A nanobody against syntaxin-8-like, trial by trial

The target is syntaxin-8-like from Neognathae, and the sequence shown may be one domain of it.

Target sequence: PPLVRRLSLYDASCQIAQEIAEKIQERNRYQRNGESSAKLNVVIRSSLQNLREKIDQLKDLLLRAVSTHQVTQLEGDRRQNLVDDLLTRQKQLQASYKNEGPEPDMI

Starting nanobody, numbered sequentially from its first residue: QVQLVESGGGLVQAGGSLRLSCAASGIPISLWDMAWYRQDPGKQRALVARIKVLGSIDYDDSVKGRFTISRDNAKNTVHLQMNSLKPEDTAVYYCNADRPLANENYWGQGTQVTVSS

Predicted complex (target, then binder):
Amino acid sequence: PPLVRRLSLYDASCQIAQEIAEKIQERNRYQRNGESSAKLNVVIRSSLQNLREKIDQLKDLLLRAVSTHQVTQLEGDRRQNLVDDLLTRQKQLQASYKNEGPEPDMI
Amino acid sequence: QVQLVESGGGLVQAGGSLRLSCAASGIPISLWDMAWYRQDPGKQRALVARIKVLGSIDYDDSVKGRFTISRDNAKNTVHLQMNSLKPEDTAVYYCNADRPLANENYWGQGTQVTVSS
């Protein structure tokens, strides 16, 4: 059923967000140690894009559920808040990724 | 079988501190909204603090700045650090786990907190 698929996609999206946070922390450790994080940066960027795509899928599924009256207005609003939380988290992760380089001239 | 077991309650003087713990088994709390509720005699349970799956936290206004909810996904536990306790904080405190969009919800047995003046 569509509802079961949407719950699974939400759980997967949360899991991806948690993994991105961990990889950003790992990237920061490499940079503090003066080690290259280039391979990890590629994975982080890819994962951030993947998360955004899953959030877009969740938005589409919610719109369909509302438009076909599969959920009440109250439940639709509650689900919209969950999707907004994911989007907010994605933006936070992207900002954390971008803000984190150590000073380039440090040795 | 899902089980939430609270501990850390007891009797404490006003101004003191307690740390409540909730040990979860049968679920990985990393994908659950975890919360502490309180219940006064004859009343419905009321939210004290909630830590959501994605890390955002809600507090009841009466405990902001005094209570801190946290979770340890590796130990599968959630905690409520209760500082600057007041007699009004006296209640039974319940651990709650709610899985968003799954309509699945669990409660612990409760732990008594008593704050004497």

Nothing here has been tested at the bench: the structures, the contacts and the rankings are all computed predictions.

The first trial makes one mutation in CDR1 of the starting design, L31F. It ranks worse than the parent, meaning the best design so far, which at this point is the starting design itself. In the parent, L31 makes only marginal contact with the target's D11 and C14. Phenylalanine is bulkier and aromatic, but the model does not place F31 with confidence, so the contacts offer no explanation for the drop. The parent stays as it was, with leucine at 31.

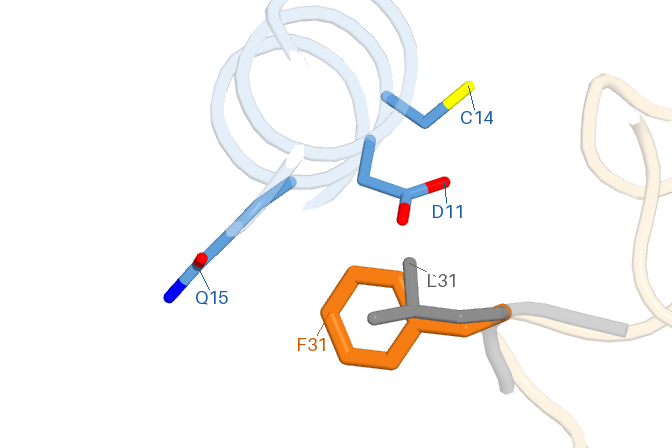
Close-up of L31F near the target's D11, C14 and Q15, with the old side chain in gray, the new one in orange and the target's residues in blue. These views use one predicted model apiece and draw its polar contacts as dashes; some don't hold up in repeat predictions, and the text doesn't count them.

The second trial makes L31F again, now together with two CDR3 mutations, L101W and A102Y. The trio ranks far better and becomes the new parent. L101 already packs against the target's L7, Y10, R79 and L82. W101 keeps Y10, R79 and L82, adds L58 and V83, and makes backbone H-bonds to R78 and R79. A102 has no steady partner, whereas Y102 packs against the target's S8. F31 now settles against L7, D11 and Q15, and the whole modelled binding pose shifts. Tryptophan's broad aromatic surface probably suits this largely greasy patch of the target. Still, the three mutations arrive together, so the gain belongs to the group; all that is known separately is that L31F alone does not deliver it.

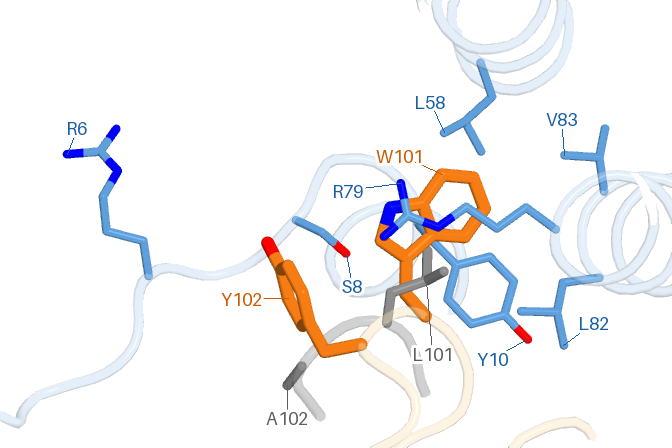
Close-up of L101W and A102Y beside the target's R6, S8, Y10, L58, R79, L82 and V83.

Next comes a single CDR1 mutation, S30R. It ranks better, and R30 is carried forward. In the shifted pose, S30 has no steady contact with the target. R30 makes two H-bonds to the target's Q18, one from its backbone and one from its side chain. A long, polar arginine is a plausible partner for a polar glutamine, which may be why it helps. Elsewhere, the binder's R99 no longer sits close to the like-charged R5 of the target.

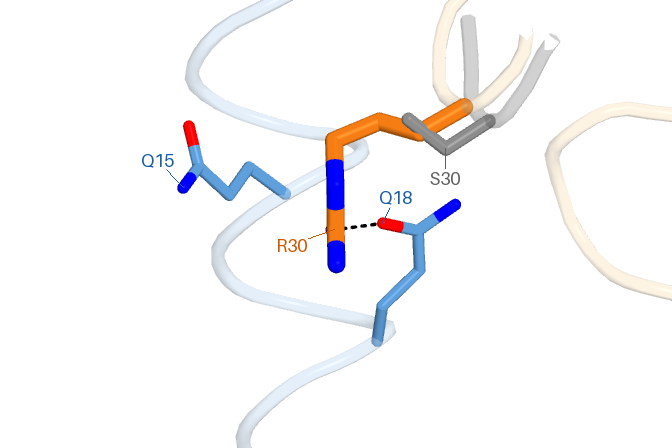
Close-up of S30R near the target's Q15 and Q18.

The following trial combines G55K in CDR2 with R99K and Y102T in CDR3. It ranks worse, and the parent is kept. G55 makes only slight contact with the target's I107, while K55 packs against D105, M106 and I107 and H-bonds to the backbone of M106. At 99, lysine keeps the positive charge and the salt bridge with the target's D11 and adds a backbone H-bond to R78, but it gives up arginine's H-bond to the backbone of R6. T102 swaps packing against S8 for a backbone H-bond to R78. Meanwhile R30 loses both H-bonds to Q18, and F31 no longer packs against Q15. The new contacts probably do not repay these losses, though the trial cannot say which mutation is responsible.

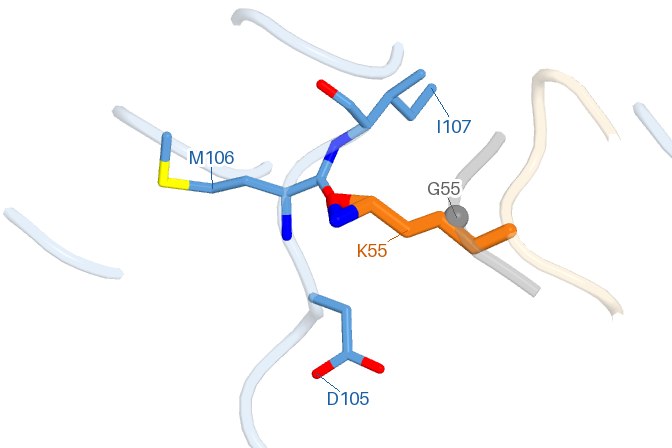
Close-up of G55K beside the target's D105, M106 and I107.

Another trio follows: F31Y in CDR1, L54A in CDR2 and Y102M in CDR3. This one ranks far worse and is dropped. In the parent, F31 packs against the target's L7, D11 and Q15, L54 against C14, D85, L86 and R89, and Y102 against S8. After the change, Y31 and M102 have no steady partner, and A54 keeps only a faint contact with C14. The pose shifts, R30 loses its H-bonds to Q18, and P100 no longer packs against Y10. Alanine is probably too small to cover what leucine covers at 54, but the separate contributions remain unknown.

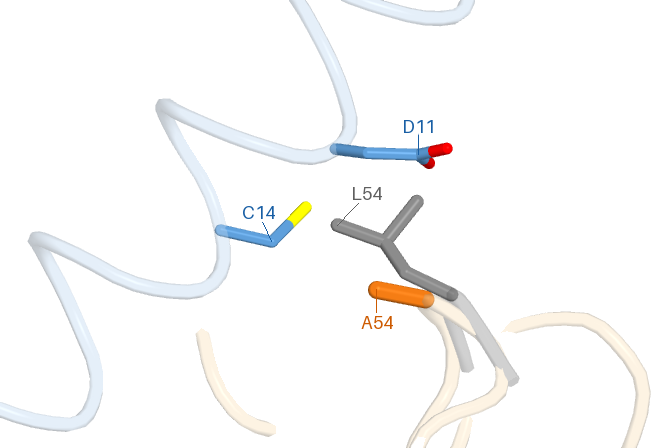
Close-up of L54A near the target's D11 and C14, with the old binder laid onto the new pose.

V53I, in CDR2, is tried alone. It ranks worse, so valine stays. Both side chains pack against the target's C14, and both residues make a backbone H-bond to Q18. R30 even gains packing against Q15. Isoleucine is only slightly larger than valine and just as greasy, and the listed contacts do not explain the drop.

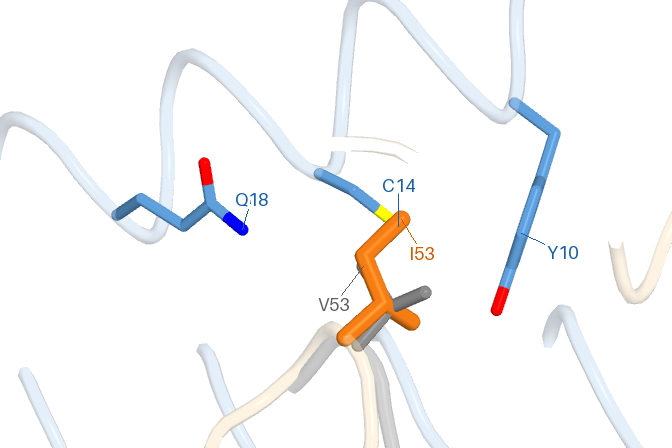
Close-up of V53I near the target's Y10, C14 and Q18.

Two neighbouring CDR3 residues change next, W101L and Y102L. The pair ranks far worse, and the parent is unchanged. L101 still packs against the target's Y10, R79 and L82, but it loses L58, V83 and both backbone H-bonds, to R78 and R79. L102 has no steady contact where Y102 packs against S8. Nearby, P100 loses its backbone H-bond to R78, and N103 stops packing against the same residue. Leucine is greasy but smaller than tryptophan, which likely leaves part of the patch uncovered; how much Y102L adds to the damage cannot be told.

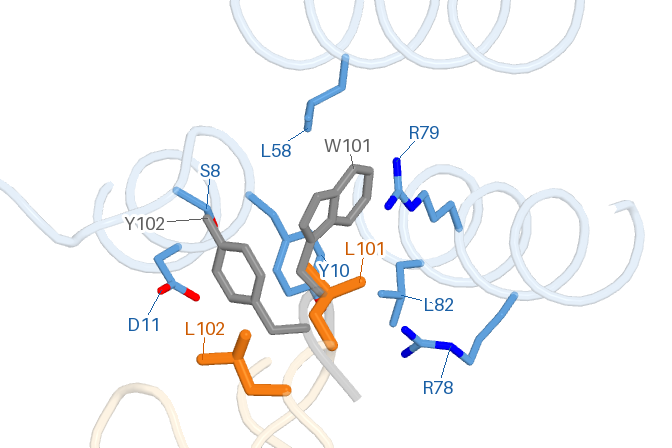
Close-up of W101L and Y102L beside the target's S8, Y10, D11, L58, R78, R79 and L82.

The next trial pairs R30T in CDR1 with I57V in CDR2. It ranks worse and is not carried forward. R30 makes backbone and side-chain H-bonds to the target's Q18; T30 makes neither. Position 57 has no steady contact before or after. The shorter threonine probably cannot replace arginine's reach, and the contacts point to position 30 rather than 57, but the two mutations are not tested apart.

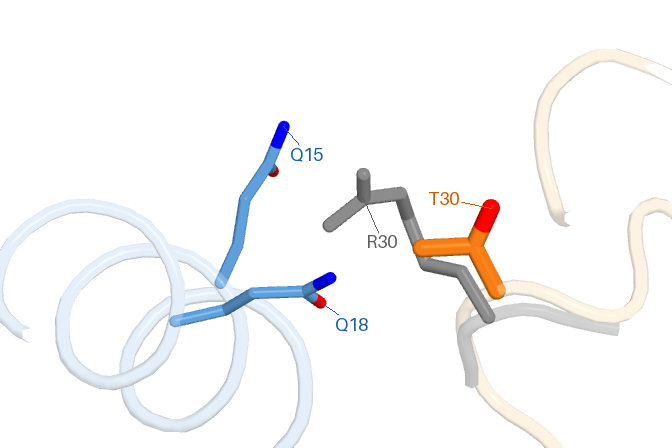
Close-up of R30T near the target's Q15 and Q18.

Now L54I in CDR2 joins W101Y and Y102H in CDR3. The design ranks far worse, and the parent holds. I54 keeps its packing against the target's D85, L86 and R89, loses C14 and gains a backbone H-bond to R89. Y101 is still aromatic but smaller than tryptophan: it keeps Y10, R79 and L82 and loses L58, V83 and the backbone H-bonds to R78 and R79. H102 exchanges S8 for an H-bond to D11. There are gains elsewhere, with K52 forming a salt bridge with D85, R71 packing against I107 and N73 H-bonding to Q18. There are also losses at R78, where P100's backbone H-bond and N103's packing disappear. Reduced coverage at 101 is a likely contributor, though not an isolated one.

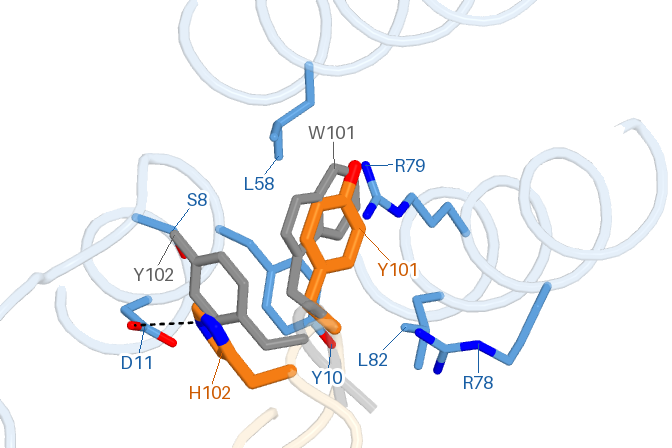
Close-up of W101Y and Y102H beside the target's S8, Y10, D11, L58, R78, R79 and L82.

Two adjacent CDR3 residues become serine in the next trial, R99S and P100S. It ranks far worse, and both serines are discarded. In the parent, R99 forms a salt bridge with the target's D11 and H-bonds to the backbone of R6, while P100 packs against Y10 and L82 and makes a backbone H-bond to R78. The model places neither serine with confidence. Serine has no charge to pair with D11, which probably hurts, but the share due to each mutation is unknown.

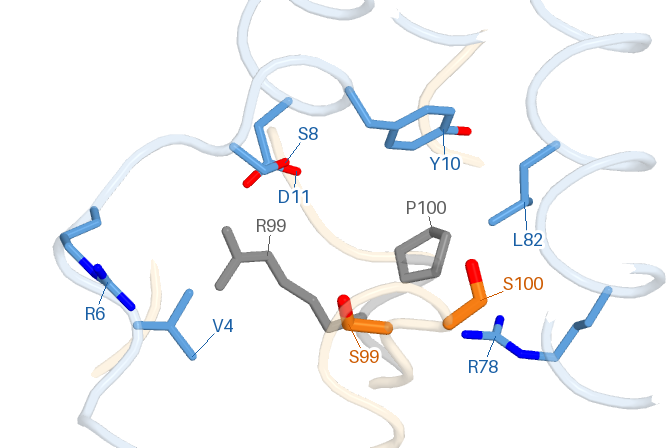
Close-up of R99S and P100S near the target's V4, R6, S8, Y10, D11, R78 and L82, with the variant laid onto the earlier design's pose.

W101L returns, this time with Y102P. The result ranks far worse, and the parent stays. W101's broad packing and its backbone H-bonds to the target's R78 and R79 are not replaced by anything the model can place reliably, and neither is Y102's packing against S8. Losing the large aromatic side chain at 101 again looks costly, but proline at 102 may contribute too.

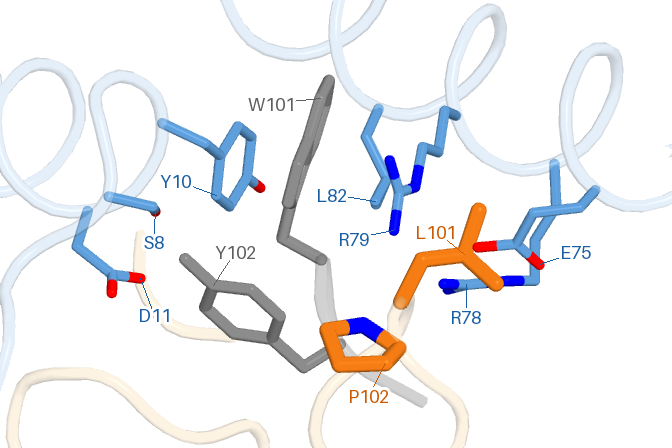
Close-up of W101L and Y102P near the target's S8, Y10, D11, E75, R78, R79 and L82, with the variant laid onto the earlier design's pose.

W101L appears once more, alongside two CDR1 mutations, R30S and W32Y. This trial also ranks far worse, and none of the three is kept. S30 loses both H-bonds to the target's Q18. Position 32 has no steady contact as either tryptophan or tyrosine. L101 holds on to Y10, R79 and L82 but not L58, V83 or the backbone H-bonds. Y102 picks up an H-bond to D11, while F31 loses Q15, and P100 and N103 lose their contacts with R78. The visible losses fall at 30 and 101, so the result says little about W32Y.

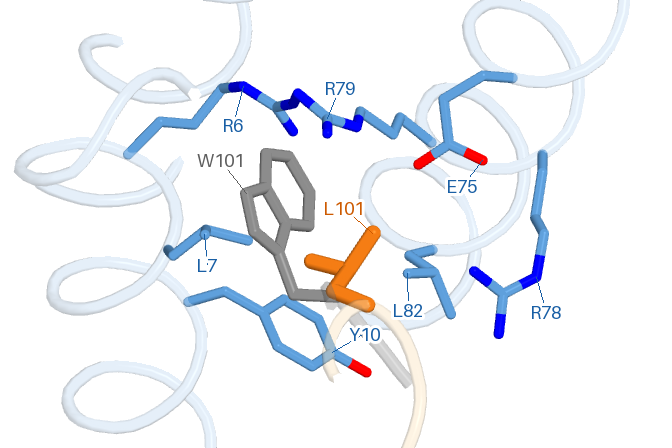
Close-up of W101L beside the target's R6, L7, Y10, E75, R78, R79 and L82.

Next, L54V in CDR2 is paired with P100R in CDR3. The pair ranks better and becomes the new parent. V54 gives up L54's packing against the target's C14 and D85, keeps L86 and R89, and adds a backbone H-bond to R89. R100 keeps P100's backbone H-bond to R78 and its packing against L82, loses Y10, and gains a salt bridge with D85. K52 now forms a salt bridge with D85 as well. R30 exchanges its side-chain H-bond to Q18 for packing against Q15 and a backbone H-bond to it. Y102 stops packing against S8, and N103 against R78. A positive charge at 100 is a sensible match for acidic D85, but the pair shares the credit.

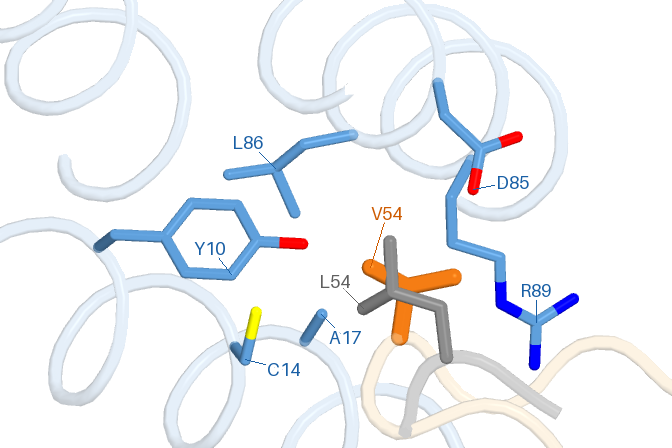
Close-up of L54V near the target's Y10, C14, A17, D85, L86 and R89.

The new parent is then given F31P in CDR1 with R100K and W101M in CDR3. It ranks far worse and is set aside. F31 packs against the target's L7 and Q15, whereas P31 only grazes D11. K100 keeps the backbone H-bond to R78 and the packing against L82 but, despite its positive charge, not the salt bridge with D85. M101 retains Y10, R79, L82 and the backbone H-bond to R78, losing L58, V83 and the one to R79. R30's backbone H-bond to Q15 and N103's H-bond to R78 also go. Methionine is greasy but not aromatic, which may matter at 101; the trial cannot separate that from the other two changes.

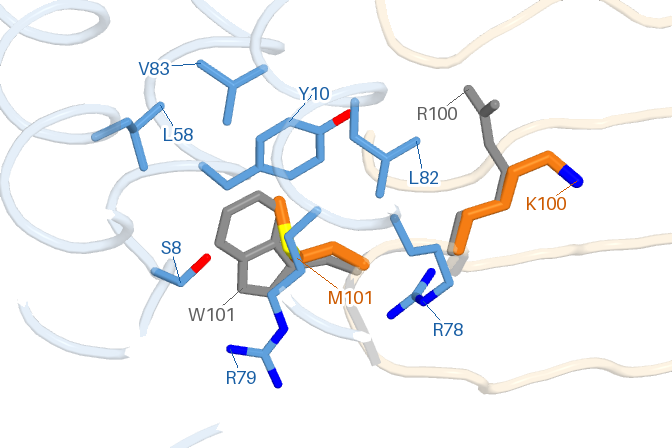
Close-up of R100K and W101M beside the target's S8, Y10, L58, R78, R79, L82 and V83.

Two CDR1 mutations follow, I29V and W32Y. Together they rank better, and both are carried forward. Neither position has a steady contact with the target before or after the change, so the contacts do not explain the gain. Nor can it be assigned to one mutation or the other.

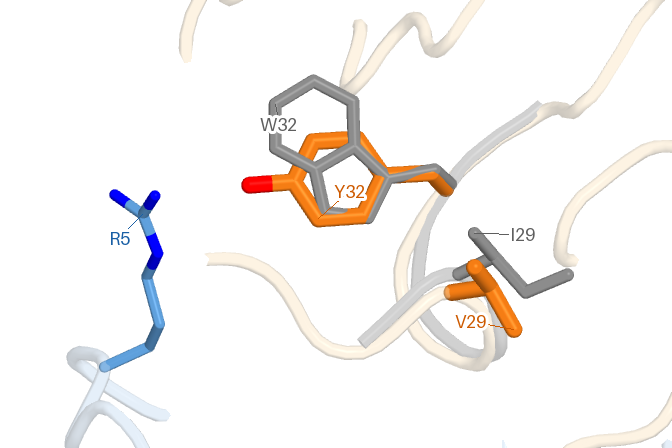
Close-up of I29V and W32Y near the target's R5.

S56W in CDR2 is now combined with W101L in CDR3. The design ranks far worse, and the parent remains. S56 only brushes the target's R89, Q92 and D105, while W56 packs against T88 and Q92, and V54 gains packing against D85. L101 keeps Y10 and L82 but loses R79, V83 and the backbone H-bonds to R78 and R79. The extra CDR2 packing evidently does not make up for what is lost, probably because leucine covers less of the patch at 101.

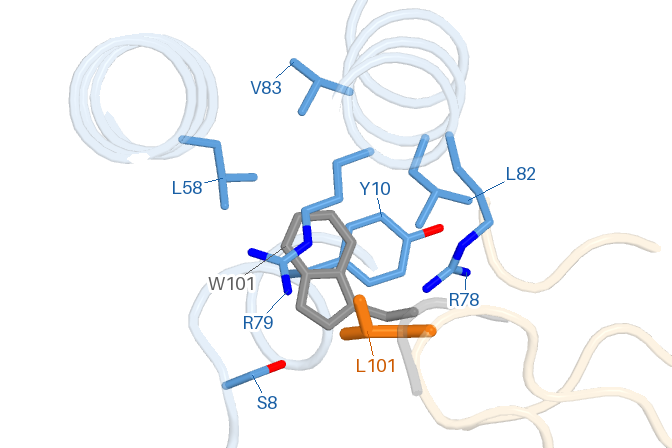
Close-up of W101L beside the target's S8, Y10, L58, R78, R79, L82 and V83.

V53S puts a small polar side chain at position 53 in CDR2, with no other change. It ranks far worse, and valine is kept. S53 still packs against the target's C14 and still makes the backbone H-bond to Q18, so the listed contacts show no loss. Serine's polarity may suit this spot less well than valine's greasy side chain, but that is an inference the contacts do not confirm.

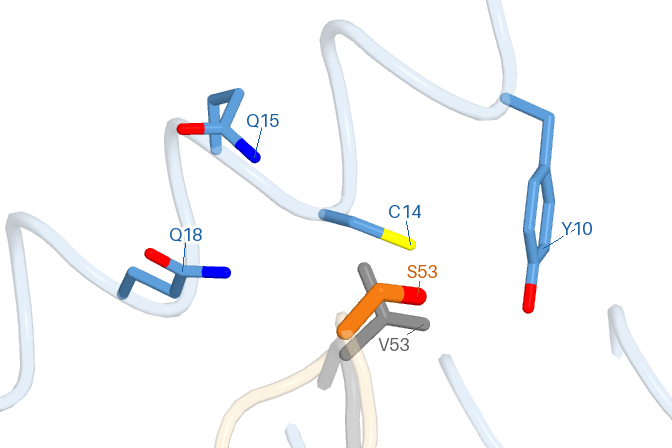
Close-up of V53S near the target's Y10, C14, Q15 and Q18.

The last trial is a single CDR3 mutation, R100Y. It ranks far worse, and arginine stays. R100 has a backbone H-bond to the target's R78, packing against L82 and a salt bridge with D85; Y100 has no reliably modelled position. Tyrosine cannot offer D85 a positive charge, which probably matters. That is unlikely to be the whole story, because the uncharged P100 served in earlier parents.

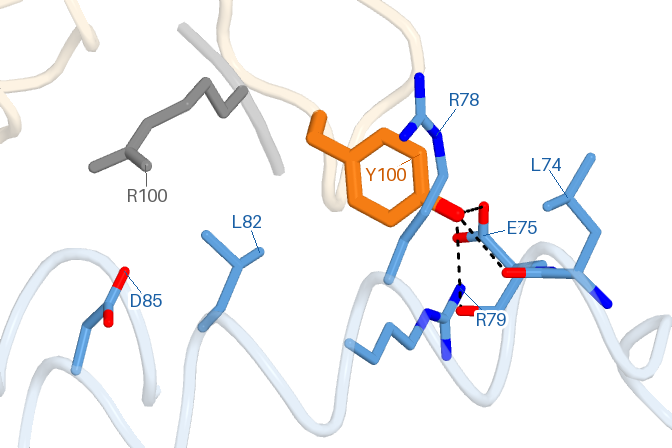
Close-up of R100Y near the target's L74, E75, R78, R79, L82 and D85.

The overall best is therefore the parent that emerged from pairing I29V with W32Y. It also carries S30R, L31F, L54V, P100R, L101W and A102Y, and it ranks far better than the starting design.

Final design: QVQLVESGGGLVQAGGSLRLSCAASGIPVRFYDMAWYRQDPGKQRALVARIKVVGSIDYDDSVKGRFTISRDNAKNTVHLQMNSLKPEDTAVYYCNADRRWYNENYWGQGTQVTVSS

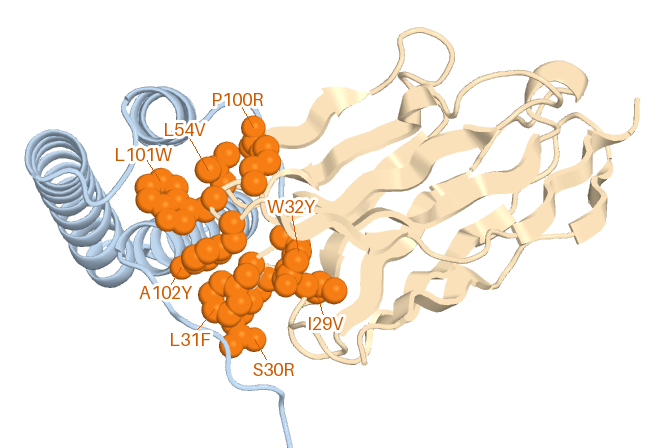
The whole final complex, with the target in pale blue, the binder in pale orange and the side chains that differ from the start as orange spheres.

What does this target want from a binder? The predictions favor a large aromatic side chain at 101, where tryptophan packs against the target's Y10, R79, L82 and V83. Leucine, tyrosine and methionine there all rank far worse, although always in company with other mutations. On either side of this patch the target presents acidic residues, and the predictions favor arginine for both: R99 with D11, and R100 with D85. Replacing R100 with tyrosine is costly on its own, while the evidence against lysine at either position, or serine at 99, comes from combined trials.

In CDR1, arginine at 30 is favored by a single-mutation trial; it now reaches Q15 and Q18, and threonine and serine appear only in losing combinations. Phenylalanine at 31 is favored only in the context of the CDR3 changes, since alone it ranks worse. Position 53 favors valine: isoleucine is worse and serine far worse, each tested alone. At 54, a greasy side chain of moderate size is favored, with valine in the best design, but no trial isolates it. Tyrosine at 102 is kept against five alternatives, all in combinations, and its contact with S8 is absent from the final interface, so its role is uncertain.

The predictions advise against trimming 101, removing the charge at 99 or 100, or trusting added contacts by themselves: K55 and W56 both gain packing, yet their trials rank lower. The gain from V29 and Y32 is a reminder of the reverse, that a design can rank better for reasons its contacts do not show.